# Fitting a helical minibinder to a fungal phosphatase

This site on the M-phase inducer phosphatase of Thelonectria olida mixes aromatic and aliphatic side chains with several arginines. A binder has to cover the greasy surface while leaving those charges with water or a polar partner. All structures and outcomes here are computed predictions, with no binding measurements behind them.

Target sequence: MPDKAETHDPILPHFTKPNEIIPRITKETLVGVLNGSYGTLFSQIRIIDCRFQHEYNGGHIDQALNYDDDARLTEWLFGSPEGGATLIFHCEYSVCRAPRIAGVVRDYDRRLNIDCYPNLLYENIYILDGGYRDFFASYPAWCSPRGYIRMADGQYWTTGLRQRLDRLKGRKRSSRSAWSPESNSIPPLRLNNKNIRQRGQETEMELKYGRNCDY

Starting 90-residue minibinder: SELEARADRVHERVAMLTYQVIENLAESLAERSEDEPIEEAERRDRKDARLVRLIIRLRKLDAEGGKNPSEERYQQLDKLLDEIEKVLNQ

Backbone model:
Amino acid sequence: MPDKAETHDPILPHFTKPNEIIPRITKETLVGVLNGSYGTLFSQIRIIDCRFQHEYNGGHIDQALNYDDDARLTEWLFGSPEGGATLIFHCEYSVCRAPRIAGVVRDYDRRLNIDCYPNLLYENIYILDGGYRDFFASYPAWCSPRGYIRMADGQYWTTGLRQRLDRLKGRKRSSRSAWSPESNSIPPLRLNNKNIRQRGQETEMELKYGRNCDY
Amino acid sequence: SELEARADRVHERVAMLTYQVIENLAESLAERSEDEPIEEAERRDRKDARLVRLIIRLRKLDAEGGKNPSEERYQQLDKLLDEIEKVLNQ
């Protein structure tokens, strides 16, 4: 008998959506986790809020940790020799960000443990069905602060873009841009930097086609 | 109510497509390269500008819909979301 099978956390009540591999739990099941109905049987439970920081700061589920970026999350989860928690992922609606990030975590775990398949460090992972929006609507007492900020609210979408861009900026950013997401304006068409031939071509195209700014 | 359920479905769609636009724009802005052909760079810049215009329109329409919820308003939002999805797929 594998020792891991005898020491695993209990499996939460769950269901699977069509074409999804990672199981989902209901908001009622999560309340049971938070109120201690499952707590004495679990080694550790980690709730991962995959929303942007401004969304999390505007209100989040009690005890949830904010990780909007898969690279930062995998570094944390797999950088500890004492892993092996039950993970519950969510975002605003749990339809895009949380399924993607949970999938990255599962894929990384499988690659890291390929030689001992099917064993995983984080075997029990779940997605909170309905996300923070649905949870907050029913259980605001389990949220701190008691609030909800939409990712897509007109004043906050540029904050999300800034945060995502900052996460990516260790990659190929070839020029400093004067345009800012906070301006809520159309980014200008830009000359490609560092290329004299390209700079000449762009000037020619501007003369030939005018400034095609409507597009 | 039916209108509230309709609003929830539209707002979920708004969240999903807004995130996909954020991803697309952030990746485009982060990956600019001197080695890219000028025609490809211009096409990407046009796509980015189009997505920003659409998101600004979406924000205005979504804010107005919050004041005057209706099936007609949500149909207008869906139409704009369809256009955003089309541009994302170019």
């Amino acid at each position: 008998m594998p020792d891991k099978a005898e020491t695993h956390d209990p499996i939460l009540p769950h269901f699977t959506k069509p074409n999804e591999i990672i199981p989902r739990i209901t908001k009622e099941t999560l309340v049971g986790v938070l109120n201690g109905s499952y707590g004495t049987l679990f080694s550790q439970i980690r709730i991962i809020d995959c929303r942007f920081q401004h969304e999390y700061n505007g209100g989040h589920i009690d005890q949830a940790l904010n990780y909007d970026d898969d690279a930062r999350l995998t570094e944390w989860l797999f950088g500890s020799p004492e892993g092996g928690a039950t993970l519950i992922f969510h975002c605003e609606y749990s339809v895009c960000r949380a399924p993607r990030i949970a999938g990255v975590v599962r894929d990384y775990d499988r690659r890291l443990n390929i030689d001992c398949y099917p064993n995983l460090l984080y075997e029990n992972i779940y997605i909170l069905d309905g996300g923070y929006r649905d949870f907050f609507a029913s259980y605001p007492a389990w949220c701190s602060p008691r609030g909800y900020i939409r990712m897509a609210d007109g004043q906050y979408w540029t904050t999300g873009l800034r945060q995502r861009l900052d996460r990516l900026k260790g990659r190929k950013r070839s020029s400093r841009s004067a345009w800012s997401p906070e301006s809520n304006s159309i980014p200008p068409l830009r000359l490609n930097n560092k290329n004299i031939r390209q700079r000449g071509q762009e000037t020619e195209m501007e003369l030939k086609y005018g400034r095609n700014c409507d597009y | 109510s039916e209108l509230e359920a309709r609003a929830d479905r539209v707002h979920e769609r708004v969240a999903m497509l807004t995130y996909q636009v954020i991803e697309n724009l952030a990746e485009s802005l982060a990956e600019r390269s001197e080695d890219e052909p000028i025609e490809e760079a211009e096409r990407r810049d046009r796509k980015d500008a189009r997505l920003v215009r659409l998101i600004i329109r979406l924000r205005k329409l979504d804010a107005e819909g919050g004041k005057n919820p209706s099936e007609e308003r949500y149909q207008q939002l869906d139409k704009l979301l369809d256009e955003i999805e089309k541009v994302l797929n170019q």

The binder's first helix runs from the target loop bearing Tyr93 and Cys96 to the target helix bearing Leu161 and Arg164. Its second helix meets target Arg150 and Trp157. Mutations are always in the binder, and each candidate is compared with the reference, the best design so far.

## Candidate 1

Glu12Trp, Thr18Ala, Ala26Val and Glu31Trp come together. Glu12 lies against target Tyr93 and Val95, Thr18 against target Met151 and Ala152, and Ala26 against target Arg164 and Leu165; Glu31 grazes target Lys172.

If these mutations are applied, predicted binding goes down, so the starting design stays. Trp12 loses target Val95, Ala18 only brushes its partners, Val26 moves to target Leu168, and Trp31 finds no lasting partner. The shifted binder may fit less closely, but no single mutation can be blamed.

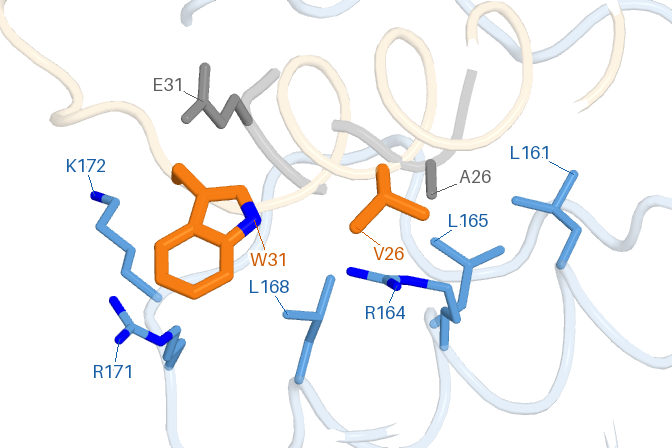
Ala26Val and Glu31Trp near target Arg164, Leu168 and Lys172, with old side chains gray, new ones orange and target residues blue. The close-ups each come from a single predicted structure, whose polar contacts are dashed; the text counts only contacts that most of the models share.

## Candidate 2

Ile56Glu changes a second-helix residue that has no stable target contact.

Seemingly, this variant's predicted affinity is higher than the reference's, and it becomes the new reference. Glu56 rests against target Trp157 and hydrogen-bonds to it, while binder Ile22 and Leu25 also close onto that ring. An acceptor for the indole NH probably helps seat both helices around it.

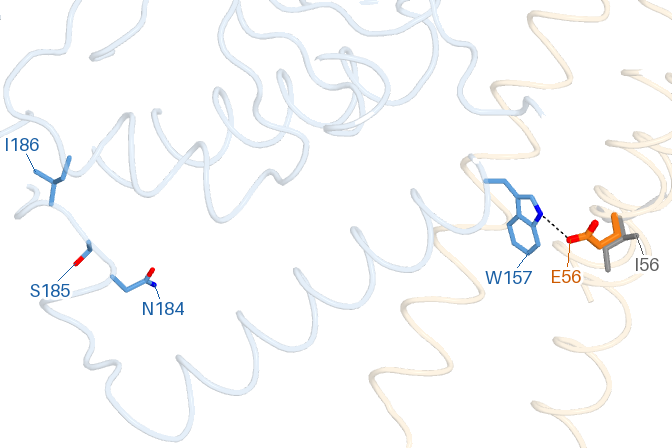
Ile56Glu beside target Trp157.

## Candidate 3

Ala15Phe enlarges a small side chain that sits against target Tyr93.

By the model's reckoning, this is a far weaker binder than the reference. Phe15 reaches target Glu92, Tyr93, Cys96 and Met151, but the binder shifts, and its Glu12, Ile22 and Leu25 lose target Val95, Gly160 and Trp157, respectively. The ring likely acts as a wedge, gaining local contact at the expense of the whole helix.

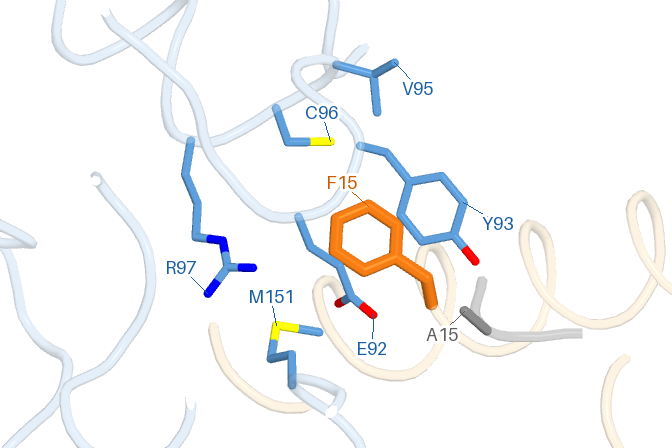
Ala15Phe among target Glu92, Tyr93, Cys96 and Met151.

## Candidate 4

Val14Ile, Ala15Phe, Tyr19Glu and Leu29Tyr alter the first helix. Val14 skims target Arg150 and Ala152, Ala15 meets target Tyr93, and Leu29 meets target Leu165. Tyr19 nestles among target Phe52, Cys96, Arg97 and Met151, hydrogen-bonding to Arg100.

The four together: a much worse predicted binder, with no reliable placement. Ala15Phe is already costly alone, and removing the ring at 19 may compound the damage.

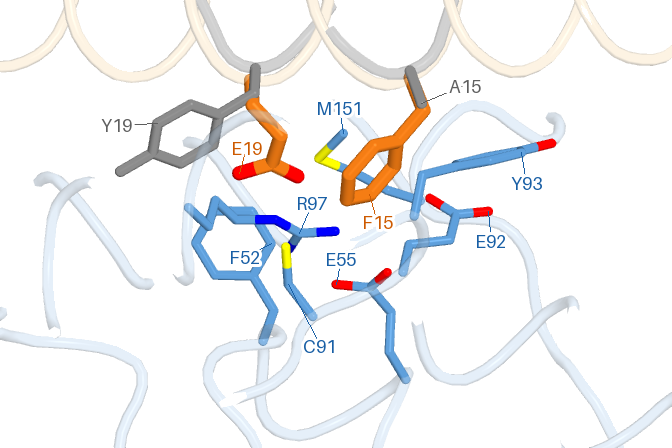
Tyr19Glu and Ala15Phe, overlaid on the earlier pose, near target Phe52, Tyr93 and Arg97.

## Candidate 5

Thr18Arg, Tyr19Ile, Leu29Val and Ile55Trp replace residues touching, respectively, target Met151 and Ala152, the Cys96 pocket, Leu165 and Trp157.

With these on the binder, computed affinity falls far below the reference's. The model settles on no arrangement, so contacts cannot identify the cause.

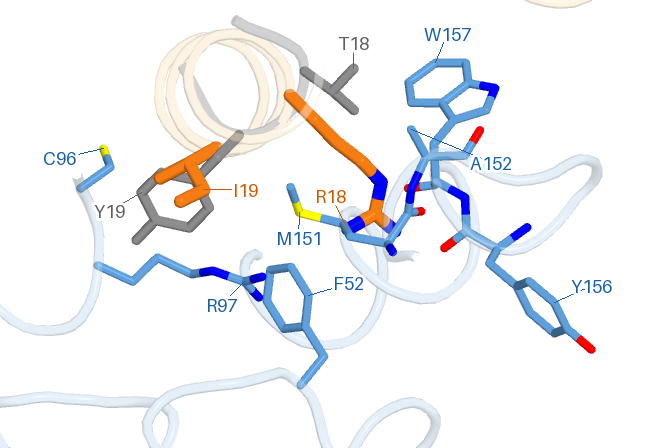
Tyr19Ile and Thr18Arg, overlaid on the earlier pose, near target Cys96, Met151 and Ala152.

## Candidate 6

Glu23Asn, Glu27Asp, Glu56Pro and Asp62Glu each replace an acid. Glu23 and Asp62 form salt bridges with target Arg164 and Arg150, respectively; Glu27 touches target Leu168, and Glu56 holds target Trp157.

If these changes are made, binding is expected to drop sharply. The binder's position becomes uncertain. Proline cannot keep the side-chain hydrogen bond at 56 and may distort the helix, though its effect is not isolated.

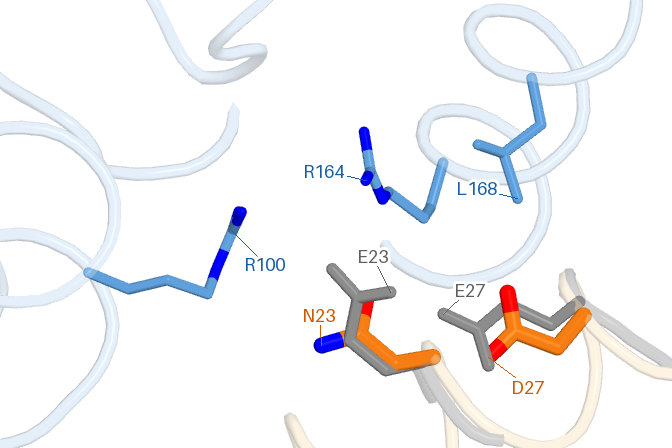
Glu23Asn and Glu27Asp, overlaid on the earlier pose, near target Arg164 and Leu168.

## Candidate 7

Tyr19His, Glu23Met, Leu25Tyr and Arg59Lys change the pocket tyrosine, the salt bridge to target Arg164, the leucine on target Trp157 and Leu161, and the arginine against target Gly154.

Modelled affinity appears far lower than the reference's, and no dependable pose emerges. Disturbing several first-helix contacts at once is a plausible cause.

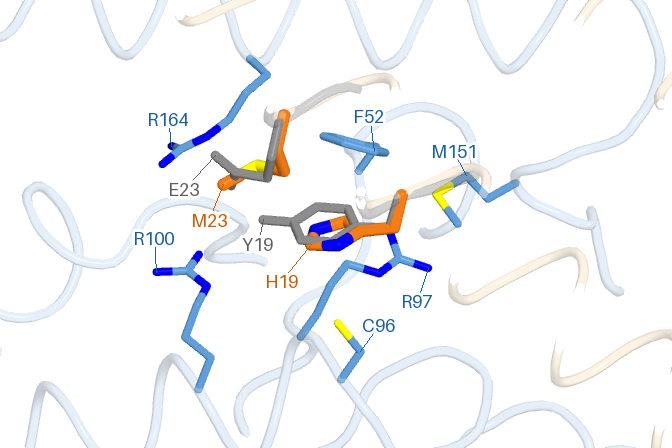
Tyr19His and Glu23Met, overlaid on the earlier pose, near target Arg97, Arg100 and Arg164.

## Candidate 8

Met16Val shortens a side chain that only brushes target Cys96.

By the model's reckoning, the variant binds about as well as the reference, which stays. Val16 settles against that cysteine as the pose shifts, apparently too modest a gain to matter.

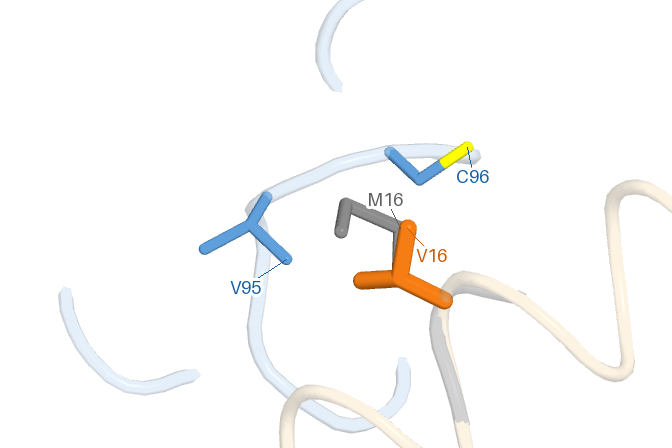
Met16Val near target Val95 and Cys96, with the old binder overlaid on the new pose.

## Candidate 9

Ala15Asn, Tyr19Trp, Ile55Gln and Gly66Arg span both contacting helices. Ala15 touches target Tyr93, Tyr19 fills the pocket, Ile55 meets target Trp157, and Gly66 has no regular partner.

This combination: a better predicted binder, and the new reference. Asn15 hydrogen-bonds to target Glu92, and Trp19 occupies the pocket without tyrosine's bond to target Arg100. Gln55 stays on target Trp157, and Arg66 lies against target Arg150 despite their like charges. Binder Glu23 and Glu56 lose some packing. The new hydrogen bond and broader ring may outweigh that, but their contributions cannot be separated.

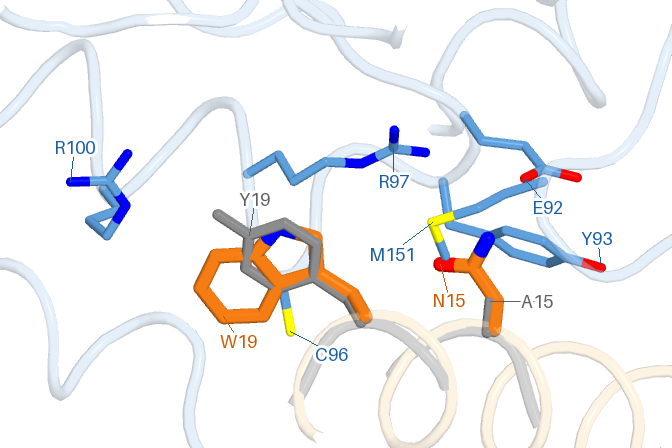
Tyr19Trp and Ala15Asn near target Glu92, Cys96 and Met151, with the old binder overlaid on the new pose.

## Candidate 10

His11Asp puts an acid where histidine just reaches target Tyr93.

With this mutation, computed affinity roughly matches the reference's, and His11 stays. Asp11 only skirts target Tyr93 and Arg150, perhaps too loosely for its charge to help, although binder Glu56 regains its packing against target Trp157.

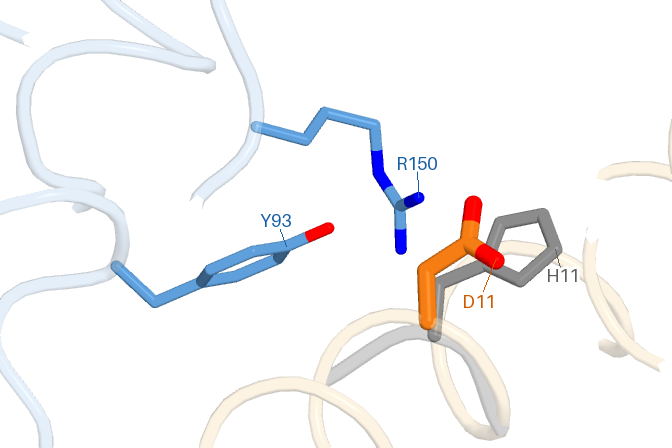
His11Asp near target Tyr93 and Arg150.

## Candidate 11

Trp19Asp, Gln20Lys, Glu23Tyr and Ser33Trp come next. Trp19 contacts target Cys96, Arg97 and Met151, and Glu23 pairs with target Arg164; Gln20 and Ser33 lack steady partners.

If these are applied, predicted binding goes down. Yet Asp19 forms salt bridges with target Arg97 and Arg100, and Tyr23 hydrogen-bonds to the latter; Lys20 and Trp33 remain unengaged. The new polar contacts may not repay the loss of the buried ring and the original salt bridge.

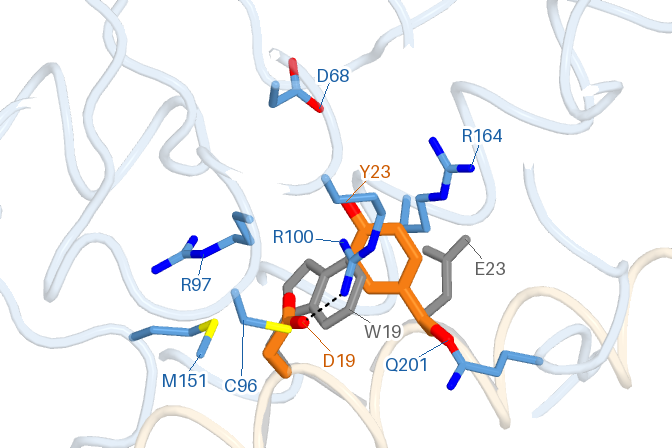
Trp19Asp and Glu23Tyr near target Arg97, Arg100 and Arg164.

## Candidate 12

Among Leu17His, Leu25Ala, Ser28Ala and Glu40Leu, only position 25 has lasting contacts, its leucine lying on target Trp157 and Leu161.

Predicted affinity seems far lower than the reference's, and the binder cannot be placed confidently. Losing that hydrophobic cover is the likeliest explanation, though it is not tested alone.

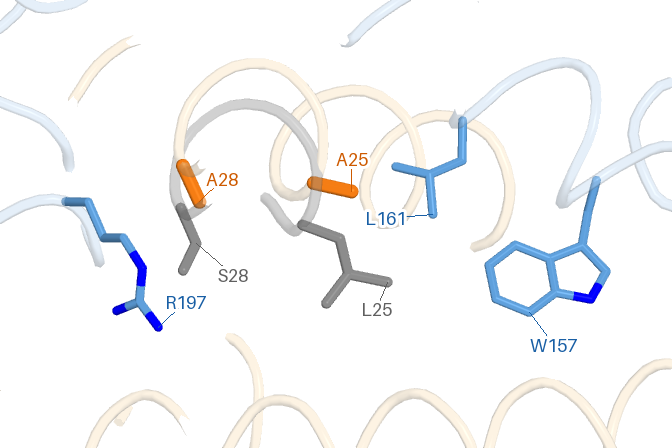
Leu25Ala and Ser28Ala, overlaid on the earlier pose, near target Trp157 and Leu161.

## Candidate 13

Arg66Glu reverses the charge lying against target Arg150.

The model rates this variant about as good a binder as the reference, so Arg66 stays. Glu66 does form a salt bridge with that arginine; water may screen attraction and repulsion alike here.

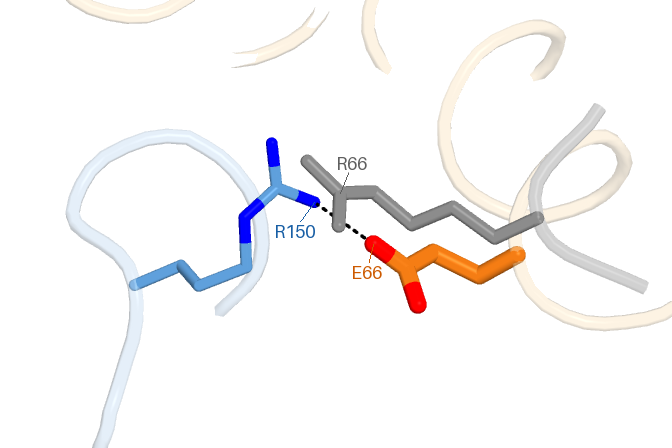
Arg66Glu beside target Arg150.

## Candidate 14

Lys79Ala trims a third-helix residue with no target partner.

Lys79Ala: essentially no change in predicted binding, and it is not kept. Binder Ile22 slips off target Gly160, but Ala79 remains outside the interface, which probably explains the indifference.

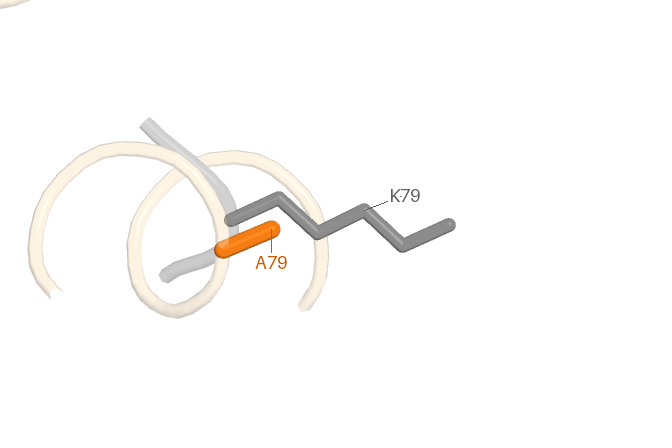
Lys79Ala, with no target residue near enough to draw.

## Candidate 15

Glu23Ile and Glu27Asp come with Arg44Tyr and Gln90Gly. Glu23 pairs with target Arg164, Glu27 grazes target Leu168, and the others make no persistent contact.

With this set, modelled affinity is decreased relative to the reference. Ile23 touches target Arg164 and Leu207 but cannot form a salt bridge, and binder Ile22 loses target Gly160 and Arg164. This suggests that the acid helps position the helix.

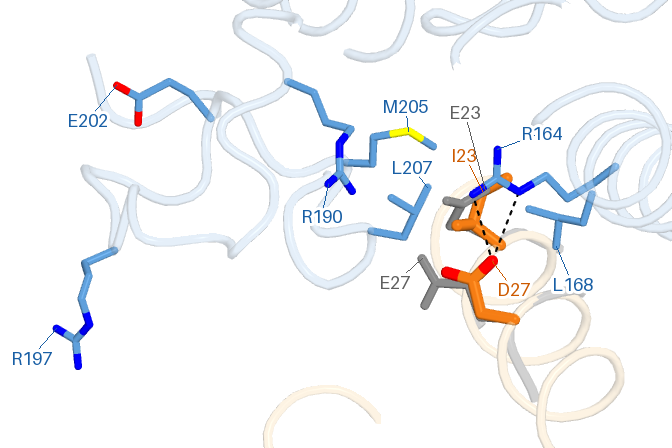
Glu27Asp and Glu23Ile near target Arg164, Leu168 and Leu207.

## Candidate 16

Asn15Asp, Leu17Tyr, Thr18Asp and Arg44Ser are combined. Asn15 hydrogen-bonds to target Glu92, and Thr18 rests on target Met151 and Ala152; the others have no steady partners.

If these are introduced, expected binding falls steeply, leaving no trustworthy pose. Asp15 may repel target Glu92, and Asp18 would press a charge against nonpolar surface.

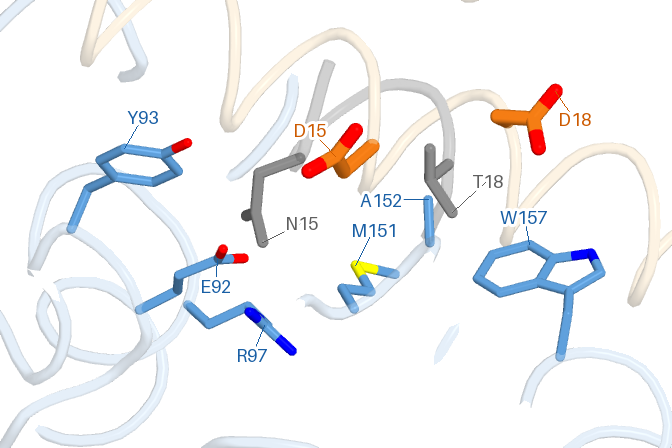
Asn15Asp and Thr18Asp near target Glu92, Met151 and Ala152.

## Candidate 17

His11Asp, Glu12Lys, Arg59Ser and Leu81Met arrive together. His11 brushes target Tyr93, Glu12 lies on target Tyr93 and Val95, Arg59 meets target Gly154, and Leu81 has no partner.

Seemingly, predicted affinity is higher than the reference's, and all four are kept. Asp11 now rests on target Tyr93, Lys12 retains its predecessor's contacts, and Ser59 hydrogen-bonds to the backbone of target Ala152. Binder Val52 and Glu56 close onto target Trp157, and binder Trp19 reaches target Arg164. A smaller residue at 59 may let the second helix approach, but only His11Asp has been tried alone, and it was neutral.

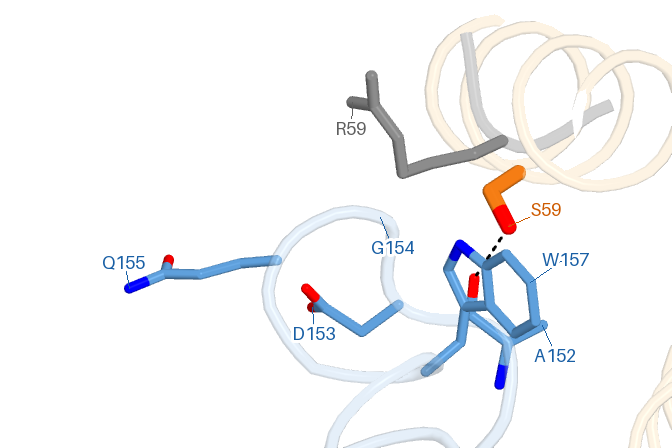
Arg59Ser near target Ala152, Gly154 and Trp157.

## What the target wants

Candidate 17 is the overall best, predicted to bind far better than the start and with a confidently modelled interface. It carries Ile56Glu and all the mutations of candidates 9 and 17.

Final sequence: SELEARADRVDKRVNMLTWQVIENLAESLAERSEDEPIEEAERRDRKDARLVRLQERLSKLDAEGRKNPSEERYQQLDKLMDEIEKVLNQ

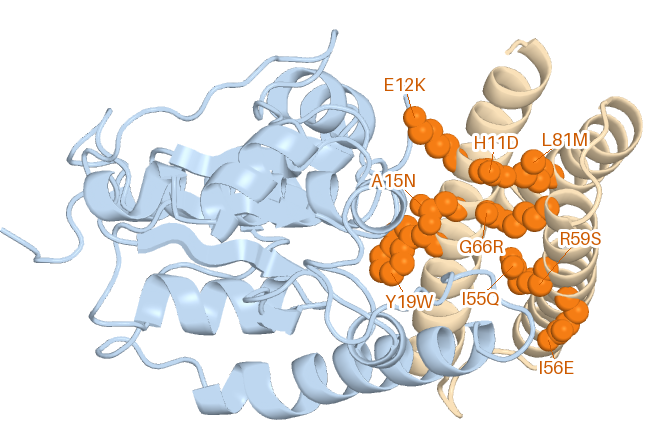
The final complex, with the target pale blue, the binder pale orange and side chains that differ from the start as orange spheres.

On the binder's first helix, the predictions favor a large aromatic at 19, among target Phe52, Cys96, Arg97 and Met151, and compact, uncharged residues at 15 and 18, with Asn15 able to bond to target Glu92. They also favor an acid at 23 for target Arg164, and retain aliphatic side chains at 22, 25 and 29 along target Trp157, Leu161 and Leu165.

On the second helix, glutamate at 56, facing target Trp157, is the only gain traced to a single mutation. The best design also has serine at 59 for the target backbone and keeps Asp62 paired with target Arg150.

The predictions disfavor a bulky ring at 15. Less certainly, because the changes came in groups, they disfavor acids at 15, 18 or 19, truncation at 25 and proline at 56. Despite the target's many arginines, an added salt bridge does not ensure stronger predicted binding.